Target, an OmpR/PhoB-type domain-containing protein from Planctomycetia: MTTATRELEFIAPETVAFRKKKVRVGGTSYRLLQTMFASTTGVVSVADLCPQVWGRTDVEHNTVKGAVHRARQVLMGLRHPLRCMLDGDVVRLE

Starting design, a 78-residue minibinder: QAYVRVRVLVNDSGFDRLMDALLALEDEDGDFEADFSEEGDGFRVRLRIPKSSLERLREFMERNVSSRDYPGFRIIEQ

Predicted complex (target, then binder):
Amino acid sequence: MTTATRELEFIAPETVAFRKKKVRVGGTSYRLLQTMFASTTGVVSVADLCPQVWGRTDVEHNTVKGAVHRARQVLMGLRHPLRCMLDGDVVRLE
Amino acid sequence: QAYVRVRVLVNDSGFDRLMDALLALEDEDGDFEADFSEEGDGFRVRLRIPKSSLERLREFMERNVSSRDYPGFRIIEQ
Repeated sequence: MTTATRELEFIAPETVAFRKKKVRVGGTSYRLLQTMFASTTGVVSVADLCPQVWGRTDVEHNTVKGAVHRARQVLMGLRHPLRCMLDGDVVRLE
Repeated sequence: QAYVRVRVLVNDSGFDRLMDALLALEDEDGDFEADFSEEGDGFRVRLRIPKSSLERLREFMERNVSSRDYPGFRIIEQ
């Protein structure tokens, strides 16, 4: 039985860590990952995500797509087992 | 085994190729010490890596990161 970990360490203001790896990130990546990993379901609507990450609701789709892509790269650099994916109007950890 | 410390500068697509290479090399040679920093549209990566693994990494990056990705890919030895 394998359970994907929802662990990610946030070292304010600019570092995320997993086990013995760390990545220095920009504010967008930091807040996006923080929002996603705080979610109990690992699913956050784009509408709910945008205020947390950008402080506003009128964020272009390509901006959200780029931020989710970058967050996925950060998790890959950490060798984290979860991936951050944009799926329609929601972002999910899977 | 001789180790070197390098900084790797990559753009967005170069990072994906770098991770492909590092994961494959780490499967063979064990985990490398690595620190990553987001920089602009890409990453700056500091690695401590065996010299032989660095040569394989450079070859892979040169083969798989096209010339249109220059200069978004650089390896700087310390």

The site on the target comprised an exposed strand around V23 and R24 and a neighboring helix running from H69 to G77, followed by R79. The binder's second strand paired with the target strand, while its first helix and third strand met the target helix. All structures were predicted, and every effect on binding was a judgment computed from the modelled interface, not a measurement. Each candidate carried mutations in the binder and was compared with the baseline, the best design up to that point.

## Candidate 1: E38Y

Binder E38, in the second strand, paired its backbone with target R24. It also lay against V25 and R70, formed a salt bridge with R70, and hydrogen-bonded to S29 and the G26 backbone. With tyrosine here, the design was far less likely to bind, by the model, and no reliable complex emerged. A bulky, neutral ring probably could not replace the carboxylate in this polar niche.

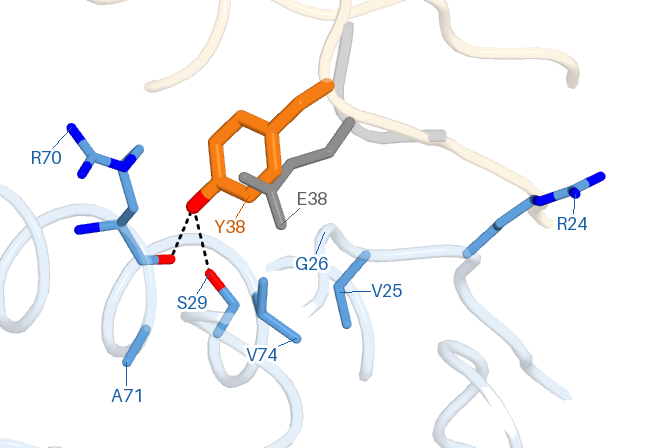
E38Y near target R24, G26, S29 and R70, with the old side chain gray, the new one orange and target residues blue. Dashes in these pictures mark polar contacts in a single prediction; the description keeps to bonds found in a majority of the models.

## Candidate 2: F43W

Binder F43, in the third strand, rested against target R70, Q73 and V74. The model rated the tryptophan variant less likely to bind. W43 kept those contacts, reached target V23 and hydrogen-bonded to Q73, but the backbone bonds from binder D12 to Q73 and binder G40 to R70 disappeared. The larger ring may have displaced its neighbors.

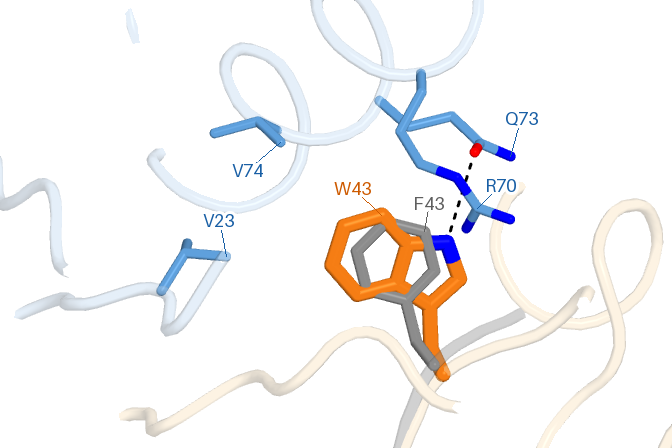
F43W with target V23, R70, Q73 and V74.

## Candidate 3: D35N

Binder D35, in the second strand, only grazed target K22. Its amide counterpart was less likely to bind, according to the model. N35 grazed K22 just as lightly, while binder A34 gained a backbone bond to K22 and binder G40 and D41 lost theirs to target R70. Removing a negative charge near a lysine may have mattered, but the local contacts did not explain the decline.

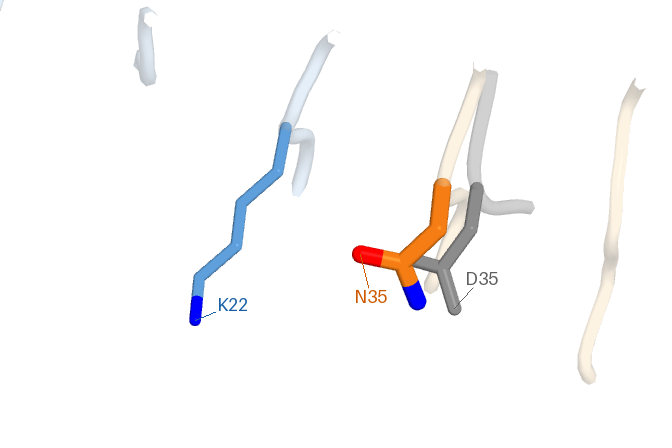
D35N beside target K22.

## Candidate 4: E38Q

Glutamine preserved the approximate shape of binder E38 without the charge that paired it with target R70. Binding became far less likely in the model. Q38 retained its contacts with target R24, V25 and S29 but lost R70 and the G26 backbone. So small a change in shape suggested that the carboxylate itself was important.

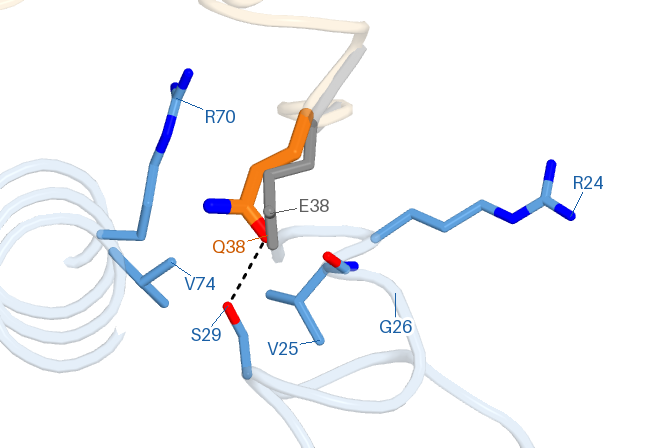
E38Q among target R24, V25, G26, S29 and R70.

## Candidate 5: F43L

Leucine replaced the binder ring that lay across target R70, Q73 and V74. The model judged this candidate far less likely to bind and could not place it with confidence. Given the tryptophan result, the patch appeared to suit a flat ring of phenylalanine's size, with hydrophobicity alone being insufficient.

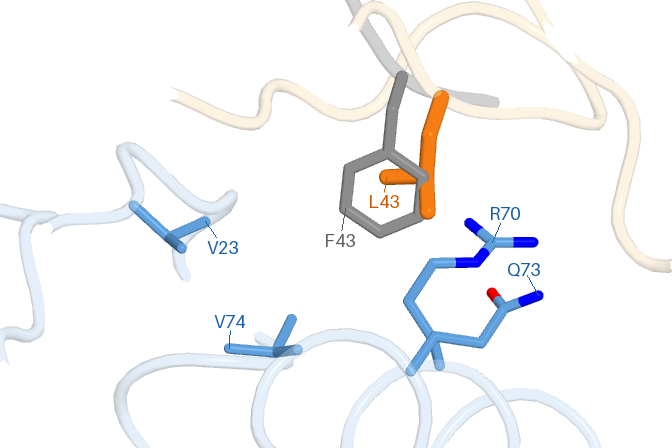
F43L with target V23, R70, Q73 and V74.

## Candidate 6: D12E

Binder D12, in the first helix, hydrogen-bonded to target H69 and Q73 and formed a salt bridge with R70. Lengthening it made the design less likely to bind, by the model. E12 held only the salt bridge. The shorter aspartate probably positioned its carboxylate better for H69 and Q73.

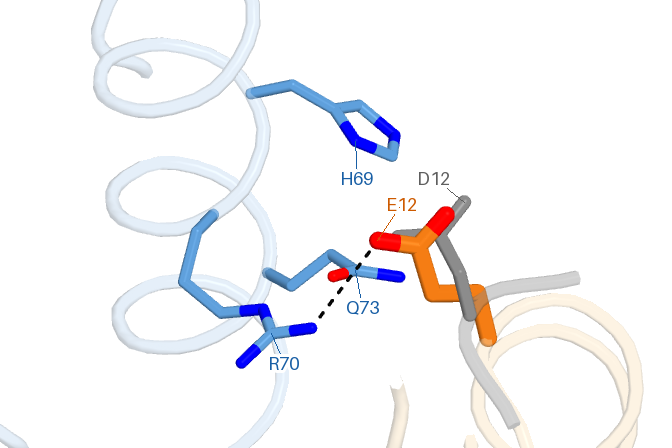
D12E facing target H69, R70 and Q73.

## Candidate 7: F32A, D41G, G42M

In the binder, loop residue F32 brushed target K21, loop residue D41 made a backbone hydrogen bond with target R70, and G42 skimmed R70 from the third strand. The combination was far less likely to bind, by the model, which produced no dependable arrangement. Moving a glycine and removing a large ring could have disturbed the binder's fold, but the effects could not be separated.

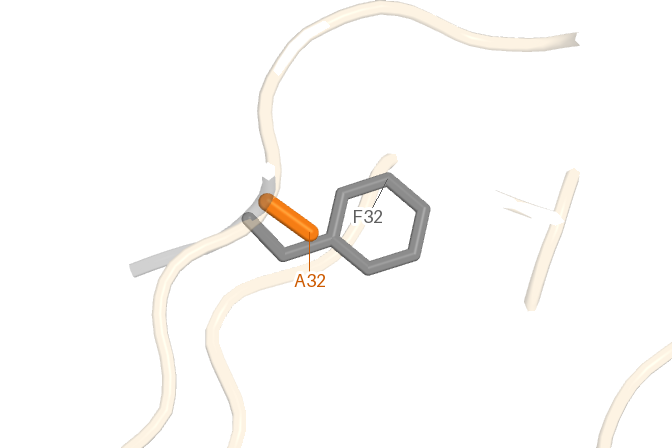
F32A, with the variant laid onto the earlier design's pose and no target residue close enough to draw.

## Candidate 8: E26Q, F36E, G42D

Binder E26, in the first helix, formed a salt bridge with target R79. Binder F36 paired its backbone with target R24 and covered V23 and G77, while binder G42 was marginal to R70. The model found binding far less likely and gave no trustworthy complex. Neutralizing E26 and placing a charge on a nonpolar patch were both plausible causes, though neither was tested alone.

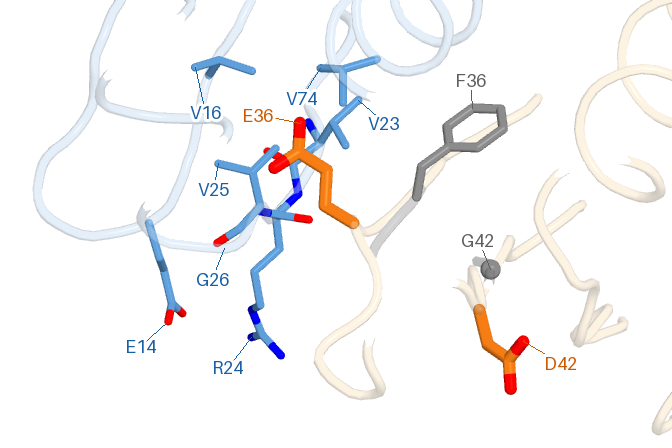
F36E and G42D near target V23, R24, V25 and V74, with the variant laid onto the earlier design's pose.

## Candidate 9: D31E

Binder D31, in the loop before the second strand, made only glancing contact with target K21. With glutamate, the design was far more likely to bind, by the model, and it became the baseline. E31 lay against target R19, K20, K21 and R79 and formed a salt bridge with K21. Nearby, binder E26 gained a salt bridge to K21, while binder D27 and the L23 backbone engaged R79. The extra methylene probably carried the charge into a basic cluster that aspartate could hardly reach.

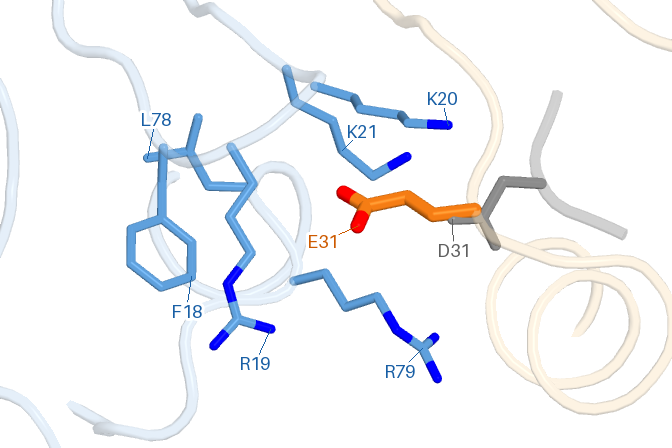
D31E among target R19, K20, K21 and R79.

## Candidate 10: E33A

Binder E33, in the same loop, sat at the fringe of target K20. The alanine variant was about as likely to bind as the baseline in the model, and it was not carried forward. A33 remained just as peripheral, suggesting that this glutamate contributed little.

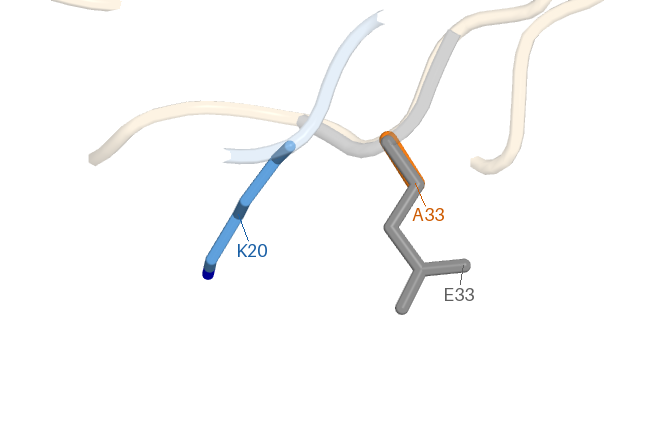
E33A beside target K20.

## Candidate 11: D12E, F36L, E38V

Binder D12 bonded to target H69 and Q73, binder F36 covered target K21, V23 and G77, and binder E38 bonded to target G26, S29 and R70. Together, the mutations left the design far less likely to bind, by the model. Strand pairing survived, but E12 lost Q73, L36 lost K21, and V38 made no polar side-chain contacts. The changes at 12 and 38 echoed earlier setbacks, so L36 could not be judged separately.

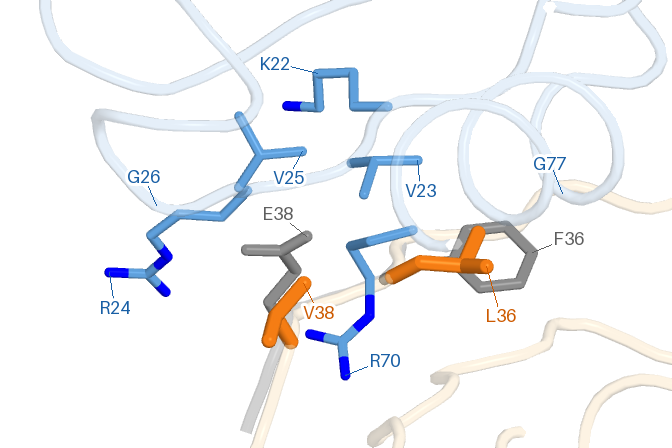
F36L and E38V along target K22, V23, R24, R70 and G77.

## Candidate 12: E38L

Leucine replaced the binder glutamate that linked target G26, S29 and R70. By the model, this candidate was far less likely to bind. L38 still paired with target R24 and touched V25 and R70, but the side-chain hydrogen bonds and salt bridge were gone. As with glutamine, filling the space apparently did not make up for the carboxylate.

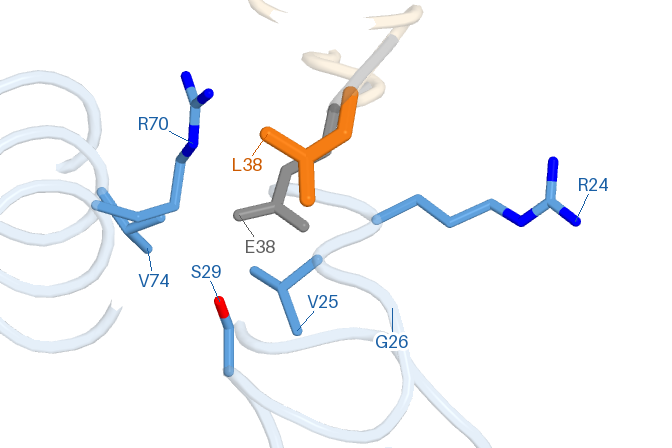
E38L among target R24, V25, G26, S29 and R70.

## Candidate 13: D35E, D41L, F43Y

Binder D35 now leaned on target K22, binder D41 made its backbone bond with target R70, and binder F43 covered R70, Q73 and V74. The model placed this variant far below the baseline in likelihood of binding. E35 and L41 kept only faint contact, and Y43 hydrogen-bonded to Q73 but left V74. As with tryptophan, a new bond to Q73 came without overall benefit, although no single mutation could be blamed.

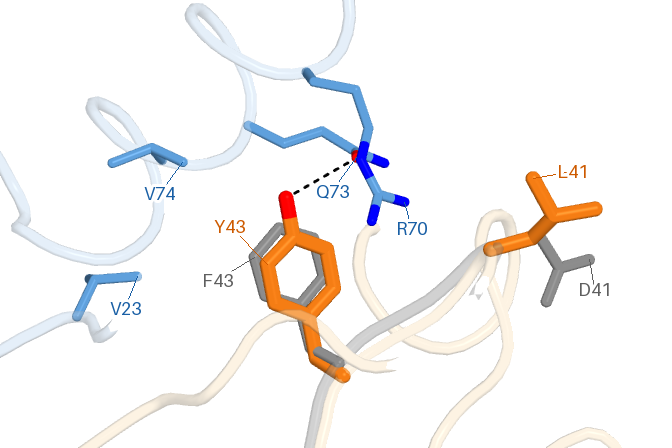
F43Y and D41L near target V23, R70, Q73 and V74.

## Candidate 14: D35E, F36H, R44H

Binder D35 touched target K22, and binder F36 covered target K21, V23 and G77. Binder R44, in the third strand, had no consistent partner on the target. Binding was far less likely for this set, by the model. H36 kept the strand pairing, V23 and G77 but lost K21, and E35 loosened from K22. Binder L23, D27 and E31 lost contacts with target R79. Histidine may have been too polar for the V23 patch, but its effect was not isolated.

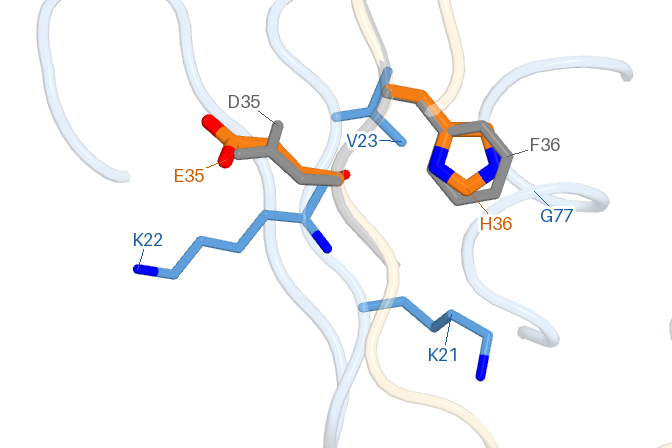
F36H and D35E with target K21, K22, V23 and G77.

## Candidate 15: L23N, D35E, F36I

Binder L23, in the first helix, lay against target R79 and hydrogen-bonded to it through the backbone. Binder D35 met target K22, and binder F36 covered K21, V23 and G77. This candidate was more likely to bind, by the model, and all three mutations entered the baseline alongside D31E.

N23 kept the backbone bond and added a side-chain hydrogen bond to R79. I36 retained the strand pairing, V23 and G77, while E35 only skimmed K22. An amide suits an arginine partner, and β-branched isoleucine suits a strand, so either could have helped. The gain belonged to the set, since none was tested alone.

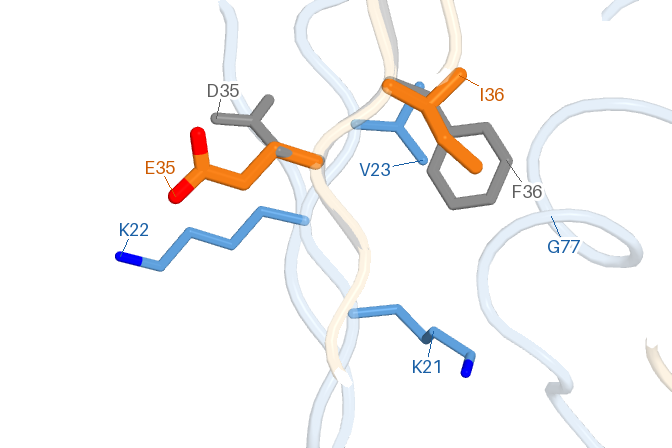
F36I and D35E with target K21, K22, V23 and G77.

## Candidate 16: A34L, S37V, F43W

In the binder's second strand, A34 paired its backbone with target K20 and K22 and touched K21, while S37 brushed target R24. Binder F43 rested on target R70 and Q73. The model considered the variant far less likely to bind. V37 gained packing against R24 and W43 reached V74, but L34 lost the K20 backbone bond, and binder D12 lost hydrogen bonds to target H69 and Q73. The added bulk may have shifted the binder out of position.

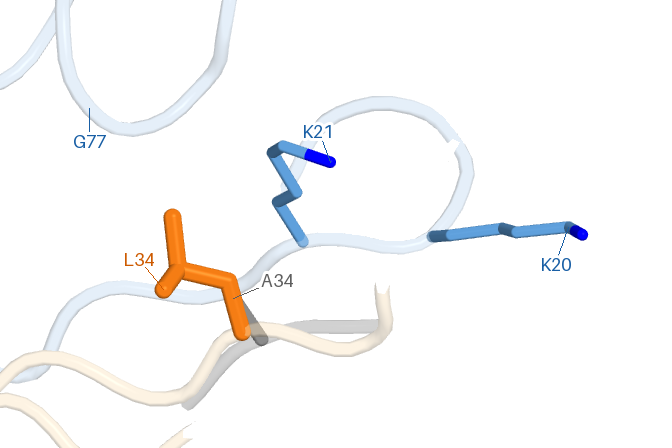
A34L near target K20, K21 and G77.

## Candidate 17: E26D, E31L, E38H

Binder E26 formed salt bridges with target K21 and R79, binder E31 with target R19 and K21, and binder E38 with target R70. With all three replaced, the design was far less likely to bind, by the model, and its placement was uncertain. Shortening one acid and removing the others probably undermined charge pairing at both ends of the site.

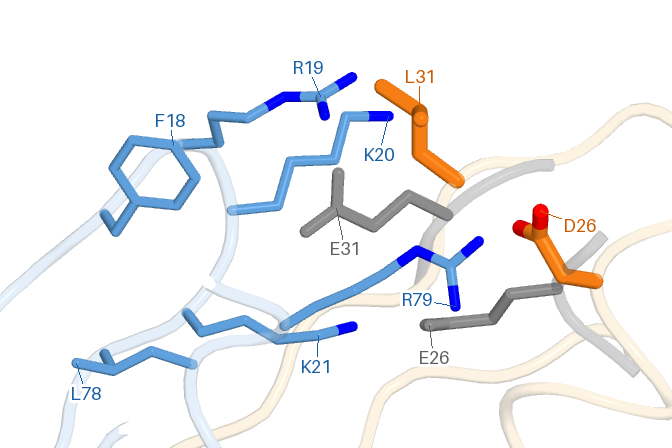
E31L and E26D near target R19, K20, K21 and R79, with the variant laid onto the earlier design's pose.

## Candidate 18: A34Y, G42D, F43Q

Binder A34 paired with the target strand at K20 and K22, binder G42 lay at the edge of target R70, and binder F43 covered R70 and Q73. The modelled likelihood of binding fell sharply, and no convincing complex was found. Crowding at 34 and loss of the ring at 43 would fit earlier candidates, but their shares were unresolved.

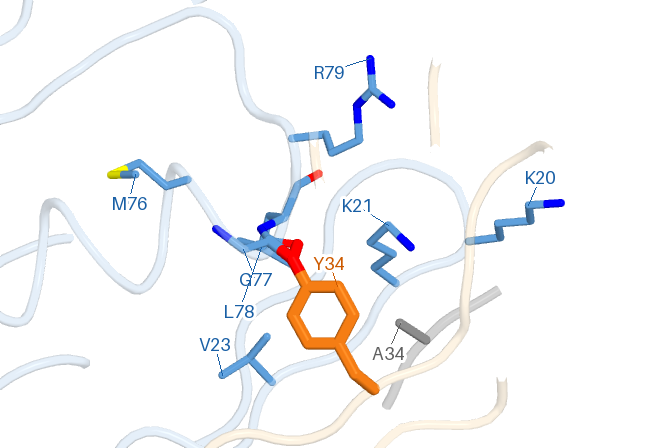
A34Y near target K20, K21, V23, G77 and R79.

## Candidate 19: E26D, E31S, E35S

Binder E26 and E31 engaged the basic cluster of target R19, K21 and R79, whereas binder E35 hardly met target K22. These shorter side chains made binding far less likely, by the model, with no well-defined complex. Lost reach and charge at the cluster were a plausible cause, although E38 was intact and no mutation was isolated.

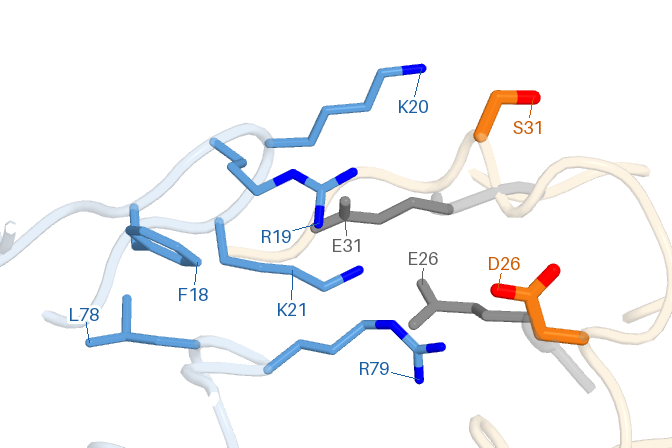
E31S and E26D near target R19, K20, K21 and R79, with the variant laid onto the earlier design's pose.

## Final design and the target's preferences

The best design was candidate 15, carrying L23N, D31E, D35E and F36I. By the model, it was far more likely to bind than the starting design, and its interface was predicted with confidence.

Final sequence: QAYVRVRVLVNDSGFDRLMDALNALEDEDGEFEAEISEEGDGFRVRLRIPKSSLERLREFMERNVSSRDYPGFRIIEQ

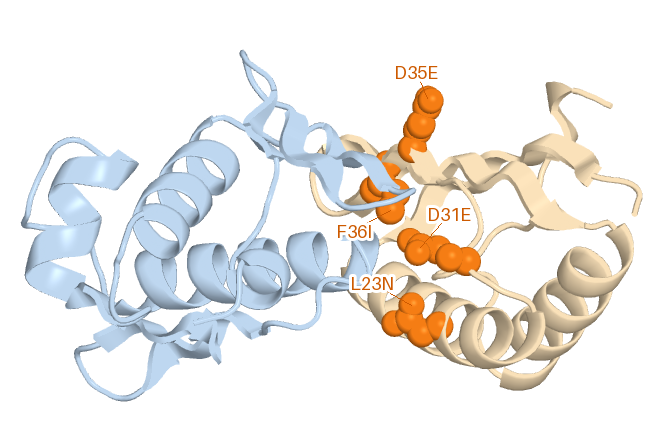
The final complex, with the target pale blue, the binder pale orange and side chains that differ from the start shown as orange spheres.

The predictions favored a binder strand paired with target K20, K22 and R24, with a glutamate at each end. Binder E38 served target G26, S29 and R70, and neither a neutral amide nor a hydrophobic residue could stand in for it. Binder E31 reached target R19 and K21, supported by E26, D27 and N23 around target R79.

Between these charged anchors, the predictions favored nonpolar side chains of moderate size: phenylalanine at binder position 43 against target R70 and Q73, and isoleucine or phenylalanine at 36 over target V23 and G77. In the binder's first helix, a short aspartate at 12 best matched target H69 and Q73, while F15, D16 and M19 lined the same target helix but were never varied. Position 33 tolerated alanine.

The changes to avoid, by the predictions, were removing the carboxylate at 38, shortening the acid at 31, lengthening it at 12, replacing the phenylalanine at 43 and swapping the acid at 35 for asparagine. Bulk at 34 and polar residues at 36 were also suspect, though they appeared only in combinations.